User: What is the target, and where does the antibody sit on it?

Advisor: It is a bacterial cytidine deaminase, an enzyme that converts cytidine to uridine. The modelled site combines one face of the N-terminal helix with nearby strands and loops.

User: Here is the target: MTDRELIARAAAARERAYAPYSGFSVGAALLTENGNVYEGVNVENASYPVGICAERAAIAAAVSCGERHFAALAVIADSPGVCVPCGMCRQMLVEFPLRRILLANTAGTVRVMTPAELLPCAFGAEALPGKGGQR

And the starting antibody Fv: VH: QVQLQQSGPGLVKPSGTLSLTCAVSGASKDDYFYWSWVRQSPGRGLEWIGGILSYEVPYYSPSLKSRVTMSVDQPKNQFSLHLTSVTAADTAVYYCARTQNEEAYWGQGTLVTVSS VL: DIQLTQSPSSLSVSVGDRVTITCRASQAIRNNLAWYQQKPGKAPKLLLYAVDTLQSGVPSRFSGSGSGTDFTLTISSLQPEDFATYYCQHYGSLRFFGGGTKVEIK

This is the structural model for those sequences.
Amino acid sequence: MTDRELIARAAAARERAYAPYSGFSVGAALLTENGNVYEGVNVENASYPVGICAERAAIAAAVSCGERHFAALAVIADSPGVCVPCGMCRQMLVEFPLRRILLANTAGTVRVMTPAELLPCAFGAEALPGKGGQR
Amino acid sequence: QVQLQQSGPGLVKPSGTLSLTCAVSGASKDDYFYWSWVRQSPGRGLEWIGGILSYEVPYYSPSLKSRVTMSVDQPKNQFSLHLTSVTAADTAVYYCARTQNEEAYWGQGTLVTVSS
Amino acid sequence: DIQLTQSPSSLSVSVGDRVTITCRASQAIRNNLAWYQQKPGKAPKLLLYAVDTLQSGVPSRFSGSGSGTDFTLTISSLQPEDFATYYCQHYGSLRFFGGGTKVEIK
Repeated sequence: MTDRELIARAAAARERAYAPYSGFSVGAALLTENGNVYEGVNVENASYPVGICAERAAIAAAVSCGERHFAALAVIADSPGVCVPCGMCRQMLVEFPLRRILLANTAGTVRVMTPAELLPCAFGAEALPGKGGQR
Repeated sequence: QVQLQQSGPGLVKPSGTLSLTCAVSGASKDDYFYWSWVRQSPGRGLEWIGGILSYEVPYYSPSLKSRVTMSVDQPKNQFSLHLTSVTAADTAVYYCARTQNEEAYWGQGTLVTVSS
Repeated sequence: DIQLTQSPSSLSVSVGDRVTITCRASQAIRNNLAWYQQKPGKAPKLLLYAVDTLQSGVPSRFSGSGSGTDFTLTISSLQPEDFATYYCQHYGSLRFFGGGTKVEIK
């Protein structure tokens, strides 16, 4: 699975986004260490905080299938520059061992980043009292 | 330096199929890009026909999508347009274009005339 | 579908004039808007993308502005090489051009 192929999976998934309020459709494709791909799309809600980002949807799908180890995540939208995750999605990305993130648009621009580059000094499990606290 | 070179016949009979090919040089097969075809009728404006995200995901102009297909030959780095059931209204200069890393590259243009 | 309406369709202007060309989208769009210049017999040339970002090698007399449905290309002091047709484009997975604005010598 090449970076370009993973981005293409995200682009195909993006056609199924539910974005009636913003019109901003985002697709995501998560490659696991086992070689499986899980797709996600944004699912908007009239109460915006209830909505789910494409990145979080893909991660939730993979975790629901029992996977915990991720190799790469591709994210794509029709943005002028690359499509960067929101703050909640960045915090979700640092929770899992994810090696690389492919941030793309539909104009031929891609940027490769790590979760740490997207959210430096992130809140993690080490900040919780006791053994491996929950959030 | 990315360069686009177009080829294909400049004359097509009515109800025939217009077929053009665009070859790219100076680009890697692993590059991330958007490839498109654009046409311009004599004395008129630019009309986007369709495009392909890299080699994978096609998008077509809603007004043309019933008659247009696009194909890629990834080993040859070539991108082709096929427009079926042509009429005189399809007479135009056809351009291939590629956007990559905030740059835009255009082929030289091919005048295609539809006449009996 | 996004439709782009350019105004005016043509301009008669003199060297040194300030030129303003507008592009109106049929619905609000994100800042995925580009401007192209085309001279007769040539392929279009990208001038600006992302509303206001100049392409490398484009003179600073060109500028862009706008948001939502209304976008503008400005040439602050027209030069002889700027007589051409200008197109706005909404770009993304689908792409749409405006009808063009021909800038001619007065």

How do they meet?

Advisor: With each chain numbered sequentially, VH covers the target's helix at R4 and A8 and the hairpin from A104 to V110. VL meets target F24, the D78–P80 loop and the hairpin turn at T106 and A107. All structures and binding outcomes here come from computation, not experiment. Each trial is compared with the working design, the best one so far.

User: What happens in the first trial, with VH F33Y and V57P?

Advisor: Predicted affinity is much lower, and no reliable pose emerges. F33 in CDR-H1 only grazes target G108, while V57 in CDR-H2 rests against A8. Proline may distort CDR-H2, though the added hydroxyl at 33 could also contribute.

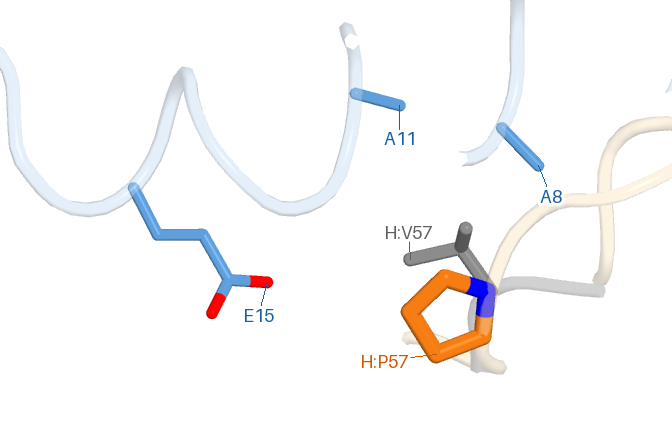
VH V57P overlaid on the earlier pose near target A8, A11 and E15, with the old side chain gray, the new one orange and target residues blue. These views use one predicted model apiece and draw its polar contacts as dashes; the text follows the consensus of the predictions, so the two can differ.

User: What about VH T99R with N101R?

Advisor: The calculation strongly disfavors them and finds no convincing complex. These CDR-H3 residues hydrogen-bond to the target backbone, T99 at A107 and N101 at G108. Two long, charged side chains probably fit poorly against this small, uncharged turn.

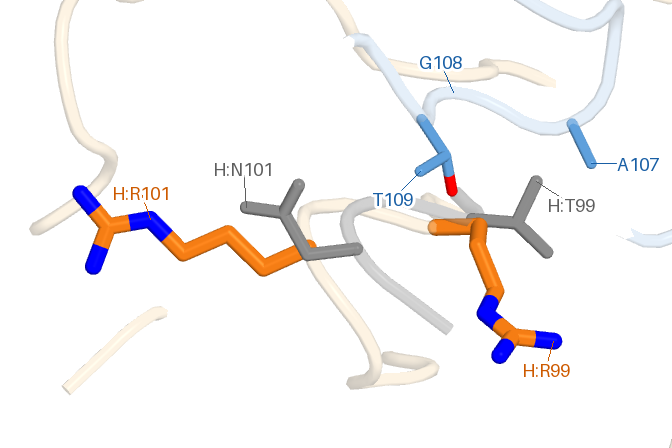
VH T99R and N101R overlaid on the earlier pose near target A107, G108 and T109.

User: And VH K29W with VL R95M?

Advisor: Predicted affinity drops sharply, leaving the pose uncertain. K29 in CDR-H1 bonds to target R4 through its backbone, which tryptophan could in principle also do. R95 in CDR-L3 hydrogen-bonds to the T106 backbone, and methionine has no side-chain donor to replace it.

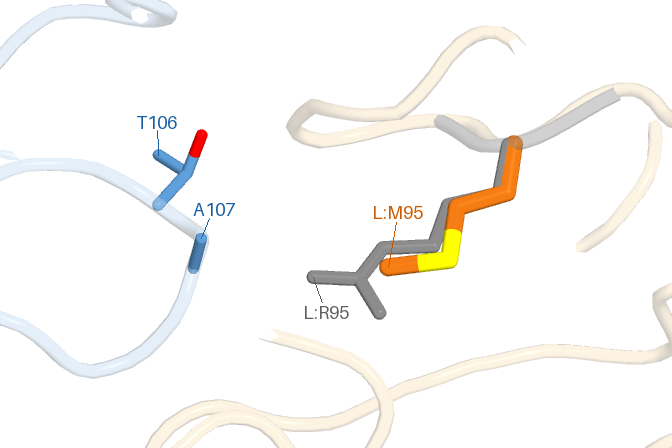
VL R95M overlaid on the earlier pose near target T106 and A107.

User: How do VL R30M and G92R fare?

Advisor: They are heavily disfavored by the calculation, with no dependable pose. R30 in CDR-L1 lies against target F24, and G92 in CDR-L3 just brushes D78 and T106. Arginine might seem a good partner for D78, but a glycine position may lack room for it.

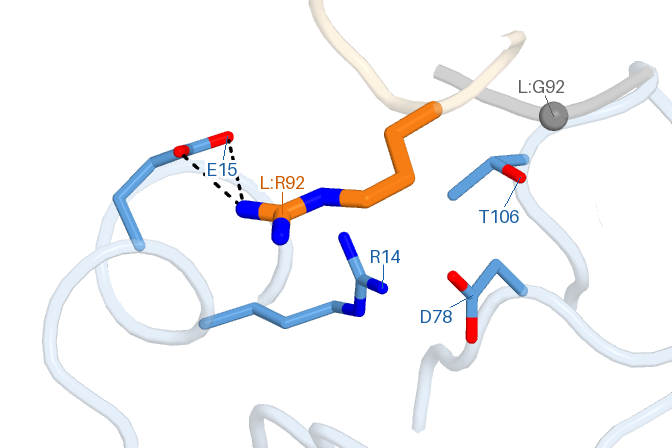
VL G92R with target R14, E15, D78 and T106.

User: Next, VL N32F and A50Q?

Advisor: Predicted affinity is far lower, and the placement is unresolved. N32 in CDR-L1 hydrogen-bonds to the target's D78 backbone and touches S79 and P80. Phenylalanine cannot make that bond, and glutamine adds bulk in CDR-L2, where A50 skims P80.

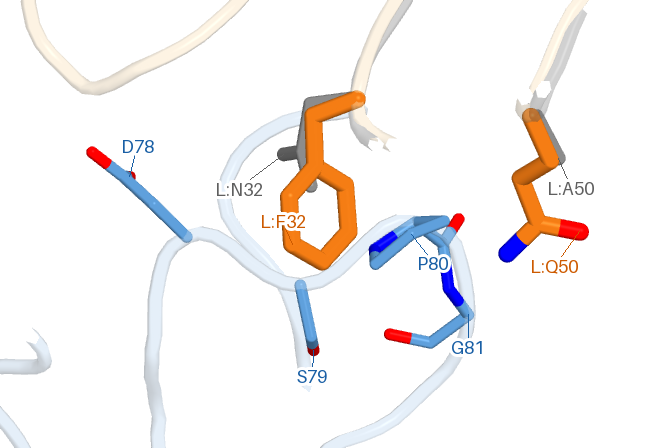
VL N32F and A50Q overlaid on the earlier pose near target D78 to G81.

User: What comes of VH L53H with VL N31P?

Advisor: The pair is strongly disfavored by the calculation and gives no trustworthy pose. L53 in CDR-H2 lightly touches target A11, I76, N105 and T106, a partly nonpolar patch that may suit histidine poorly. Proline could also reshape CDR-L1, where N31 grazes P80.

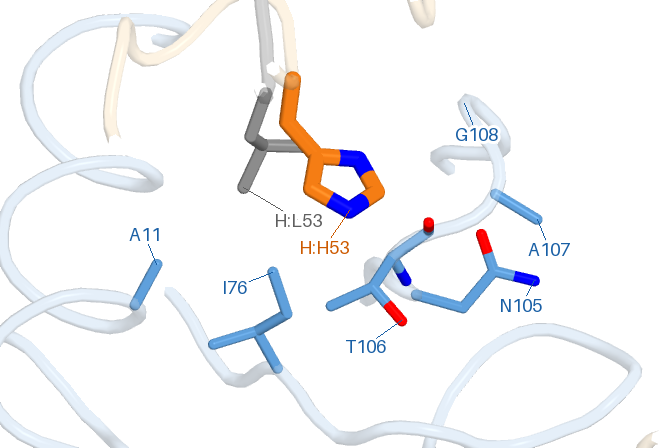
VH L53H overlaid on the earlier pose near target A11, I76, N105 and T106.

User: And VH Y34S with W35L?

Advisor: Predicted affinity is higher, so both mutations enter the working design. In CDR-H1, serine keeps the tyrosine's contact with target A107 and adds a hydrogen bond to the T106 backbone. Position 35 has no steady target contact before or after.

Elsewhere, VL Q27 gains a bond to the target's P20 backbone, while VH loses contacts with R4 and the like-charge approach of its E56 to target E5. Smaller side chains may let the antibody settle differently around the turn, but neither mutation can be credited alone.

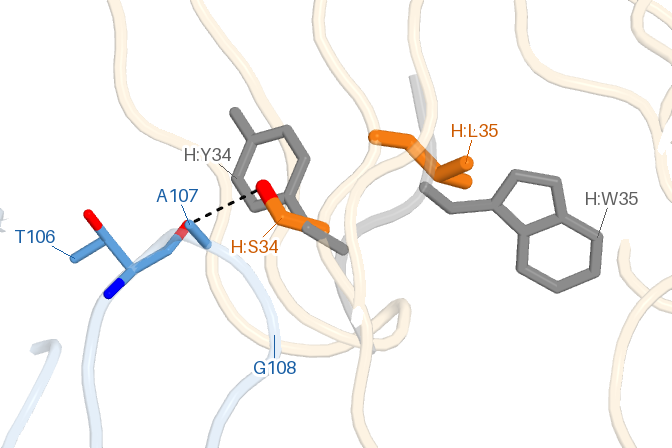
VH Y34S and W35L with target T106, A107 and G108.

User: From there, what do VH Y32V and S34L do?

Advisor: They lower predicted affinity greatly, and no clear pose remains. Y32 in CDR-H1 lies across target I7, A104, G108, T109 and V110 and hydrogen-bonds to the N105 backbone. Valine lacks both the reach and the hydroxyl, while leucine removes the hydroxyl that S34 offers T106.

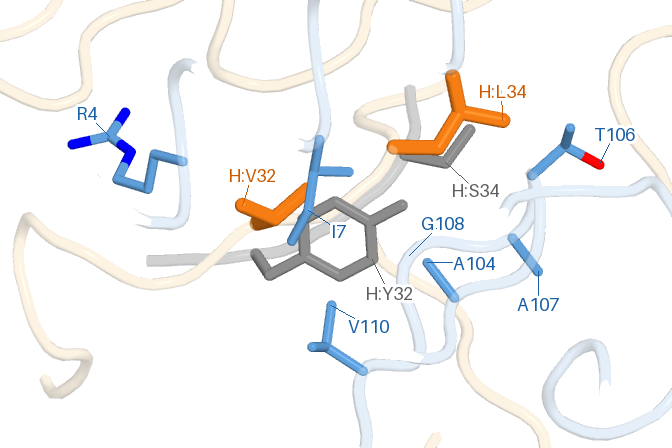
VH Y32V and S34L with target I7, A104, T106, A107, G108 and V110.

User: How about VH E102W with VL Y91R?

Advisor: The calculation disfavors this by a wide margin. In CDR-H3, tryptophan trades a backbone bond to target T109 for a bond to the P80 backbone and packing against P80 and A107. In CDR-L3, Y91 covers D78 through P80, whereas arginine hardly reaches T106 and A107. VH T99 also loses its bond to A107. The tryptophan's new contacts apparently do not compensate.

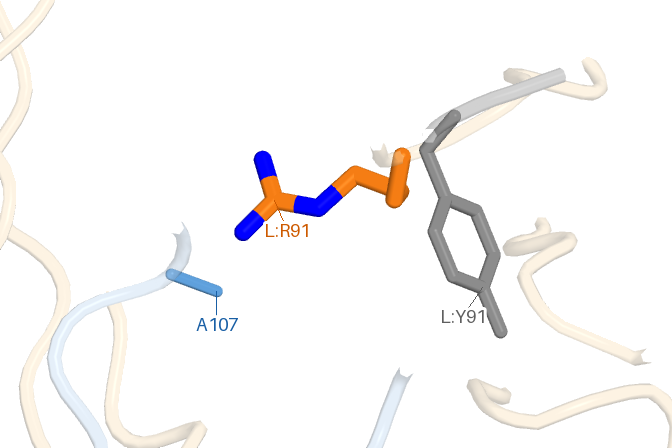
VL Y91R near target A107, with the old binder laid onto the new pose.

User: What about VH K29E and T99L?

Advisor: Predicted affinity falls steeply. Leucine still touches target A107 but gives up threonine's hydrogen bond to it. E29 gains a backbone bond to R4 where K29 now has no steady contact, and VL S93 gains a bond to the G23 backbone. These contacts do not explain so large a drop.

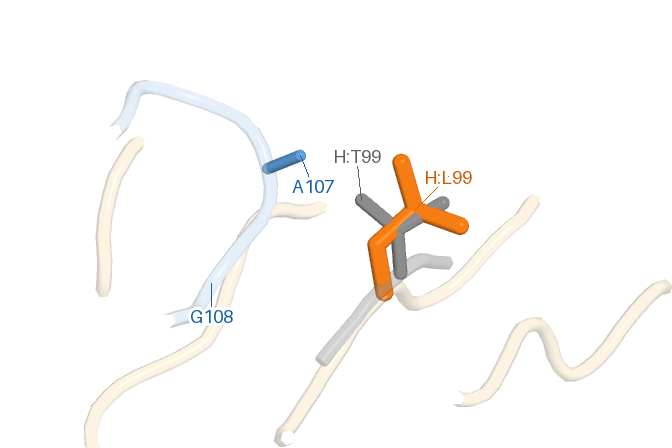
VH T99L with target A107 and G108.

User: And VH L53Q with VL Q27F?

Advisor: These are strongly disfavored by the calculation, which settles on no pose. In the working design, L53 sits against target T106, and Q27 in CDR-L1 bonds to the P20 backbone. One mutation makes a nonpolar contact polar, and the other removes a hydrogen-bonding amide.

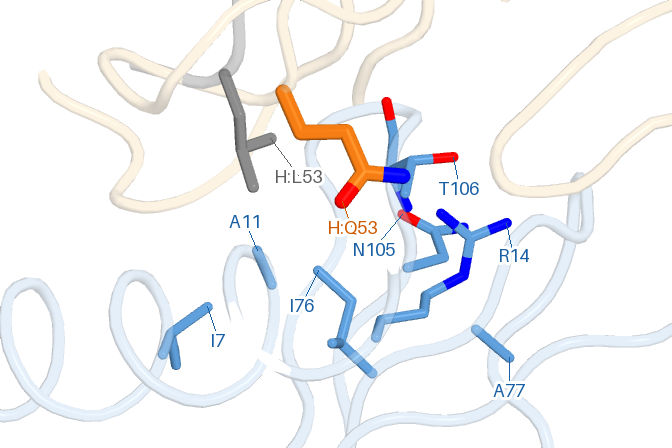
VH L53Q overlaid on the earlier pose near target I7, A11, I76 and T106.

User: What do VH L53I and VL G92K give?

Advisor: Predicted affinity is lower. Isoleucine keeps the contact with target T106. G92, however, makes backbone bonds to R14, D78 and S25 in the working design, and lysine merely lies against D78. The VL Q27 bond to P20 also goes. A side chain at 92 may block the close approach that glycine allows.

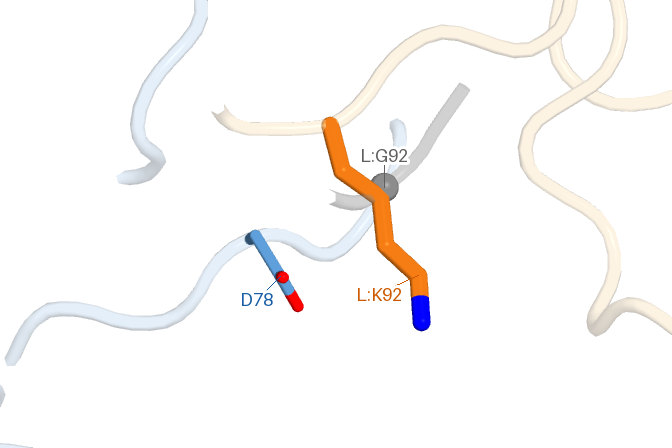
VL G92K near target D78, with the old binder laid onto the new pose.

User: Then VH L53F with E102Q?

Advisor: The calculation heavily disfavors them, and the pose is unreliable. Phenylalanine may be too large where leucine meets target T106. Glutamine could in principle keep E102's backbone bond to T109, but it removes a charge, so either mutation may matter.

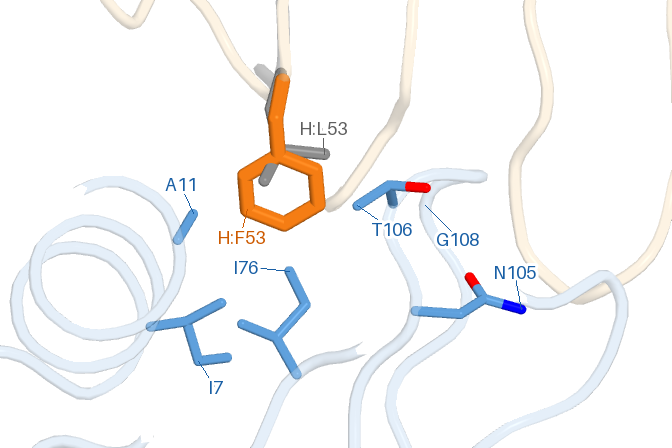
VH L53F with target I7, A11, I76, N105 and T106.

User: How does VH Y32P with VL Y91K turn out?

Advisor: Predicted affinity is much lower, with no credible complex. Both tyrosine rings go, one from the surface around target I7 and V110, the other from D78–P80. Neither proline nor lysine offers a comparable flat face.

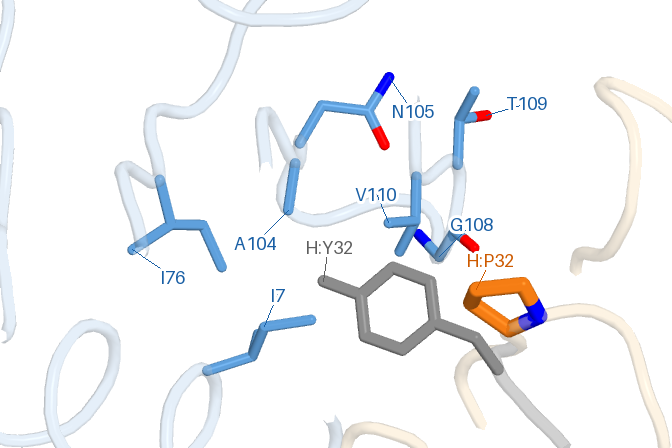
VH Y32P with target I7, A104, N105, G108 and V110.

User: What about VH T99L with VL T53N?

Advisor: This pair is favored by the calculation and joins the working design. Leucine again keeps the contact with target A107 without the hydrogen bond. VL position 53, in CDR-L2, has no steady target contact as either residue. VH K29 and S54 gain contacts with R4, although VH E56 nears target E5 again and the bonds from VH S34 to T106 and VL Q27 to P20 disappear.

The same leucine is disfavored alongside K29E, so its partner mutation matters. The contacts do not show whether K29E harms, T53N helps, or both.

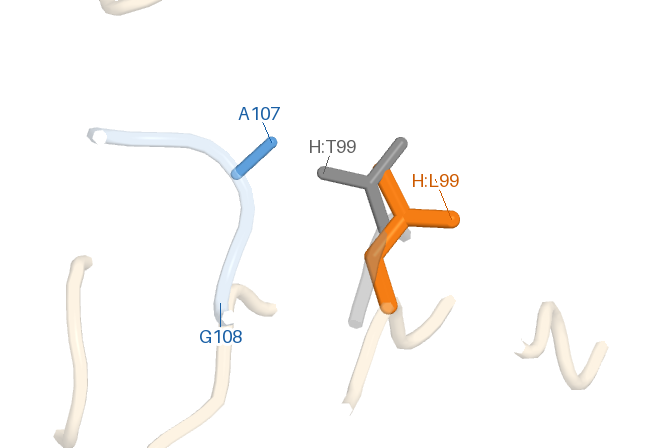
VH T99L with target A107 and G108.

User: And VH N101Y with VL R30I?

Advisor: Predicted affinity drops a long way, and no firm pose is found. N101 pairs backbone to backbone with target G108, an arrangement a bulky ring might disturb. Isoleucine shortens the side chain that reaches F24 and removes any possible cation–π attraction.

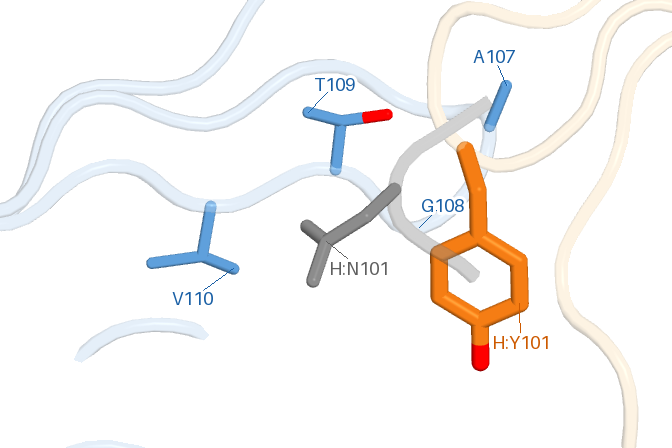
VH N101Y with target A107 to V110.

User: What happens with VH L99V and VL N32Q?

Advisor: Though conservative, they are strongly disfavored by the calculation and yield no reliable pose. Valine shortens the side chain touching target A107. Glutamine lengthens an amide that now bonds to the backbone of both D78 and S79. Exact reach may matter at either position.

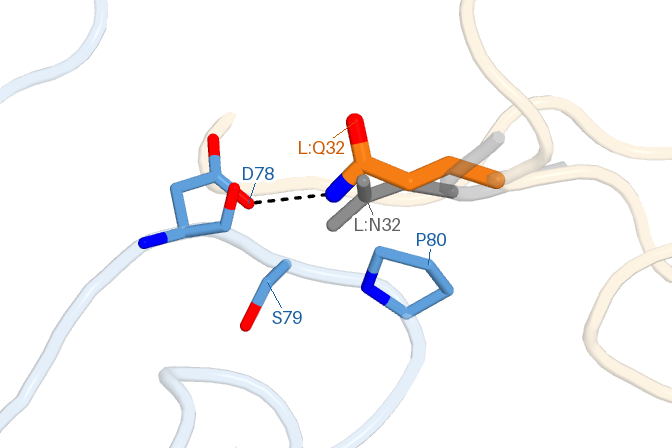
VL N32Q with target D78, S79 and P80.

User: Which design is best overall?

Advisor: The one carrying VH Y34S, W35L and T99L with VL T53N. Its predicted affinity is far higher than the starting design's, and its interface is modelled with confidence: VH: QVQLQQSGPGLVKPSGTLSLTCAVSGASKDDYFSLSWVRQSPGRGLEWIGGILSYEVPYYSPSLKSRVTMSVDQPKNQFSLHLTSVTAADTAVYYCARLQNEEAYWGQGTLVTVSS VL: DIQLTQSPSSLSVSVGDRVTITCRASQAIRNNLAWYQQKPGKAPKLLLYAVDNLQSGVPSRFSGSGSGTDFTLTISSLQPEDFATYYCQHYGSLRFFGGGTKVEIK

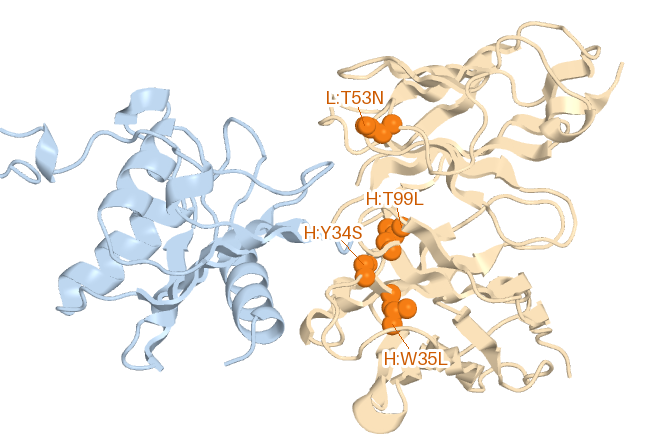
The final complex, with the target pale blue, the binder pale orange and side chains that differ from the start as orange spheres.

User: What does this target want from a binder?

Advisor: The predictions favor a close fit around the target's A104–V110 hairpin and D78–P80 loop, with many hydrogen bonds to their backbone. Mutations come in pairs, so individual preferences are inferences.

On VH, the favored pattern is tyrosine at 32, spanning target I7 and the hairpin while bonding to N105. Around the turn, serine at 34 and leucine at 99 meet A107, leucine at 53 meets T106, and N101 and E102 bond to G108 and T109. On VL, it is a short amide at 32 for D78 and S79, an aromatic ring at 91 against P80, and glycine at 92. VL S93 and R95 supply bonds to T106, and R30 reaches F24.

The calculation disfavors variants that remove either tyrosine, put proline into these CDRs, or place long basic side chains at VL 91 and 92 or at VH 99 and 101 together. Added bulk is generally a poor bet here, and extra contacts alone do not ensure higher predicted affinity.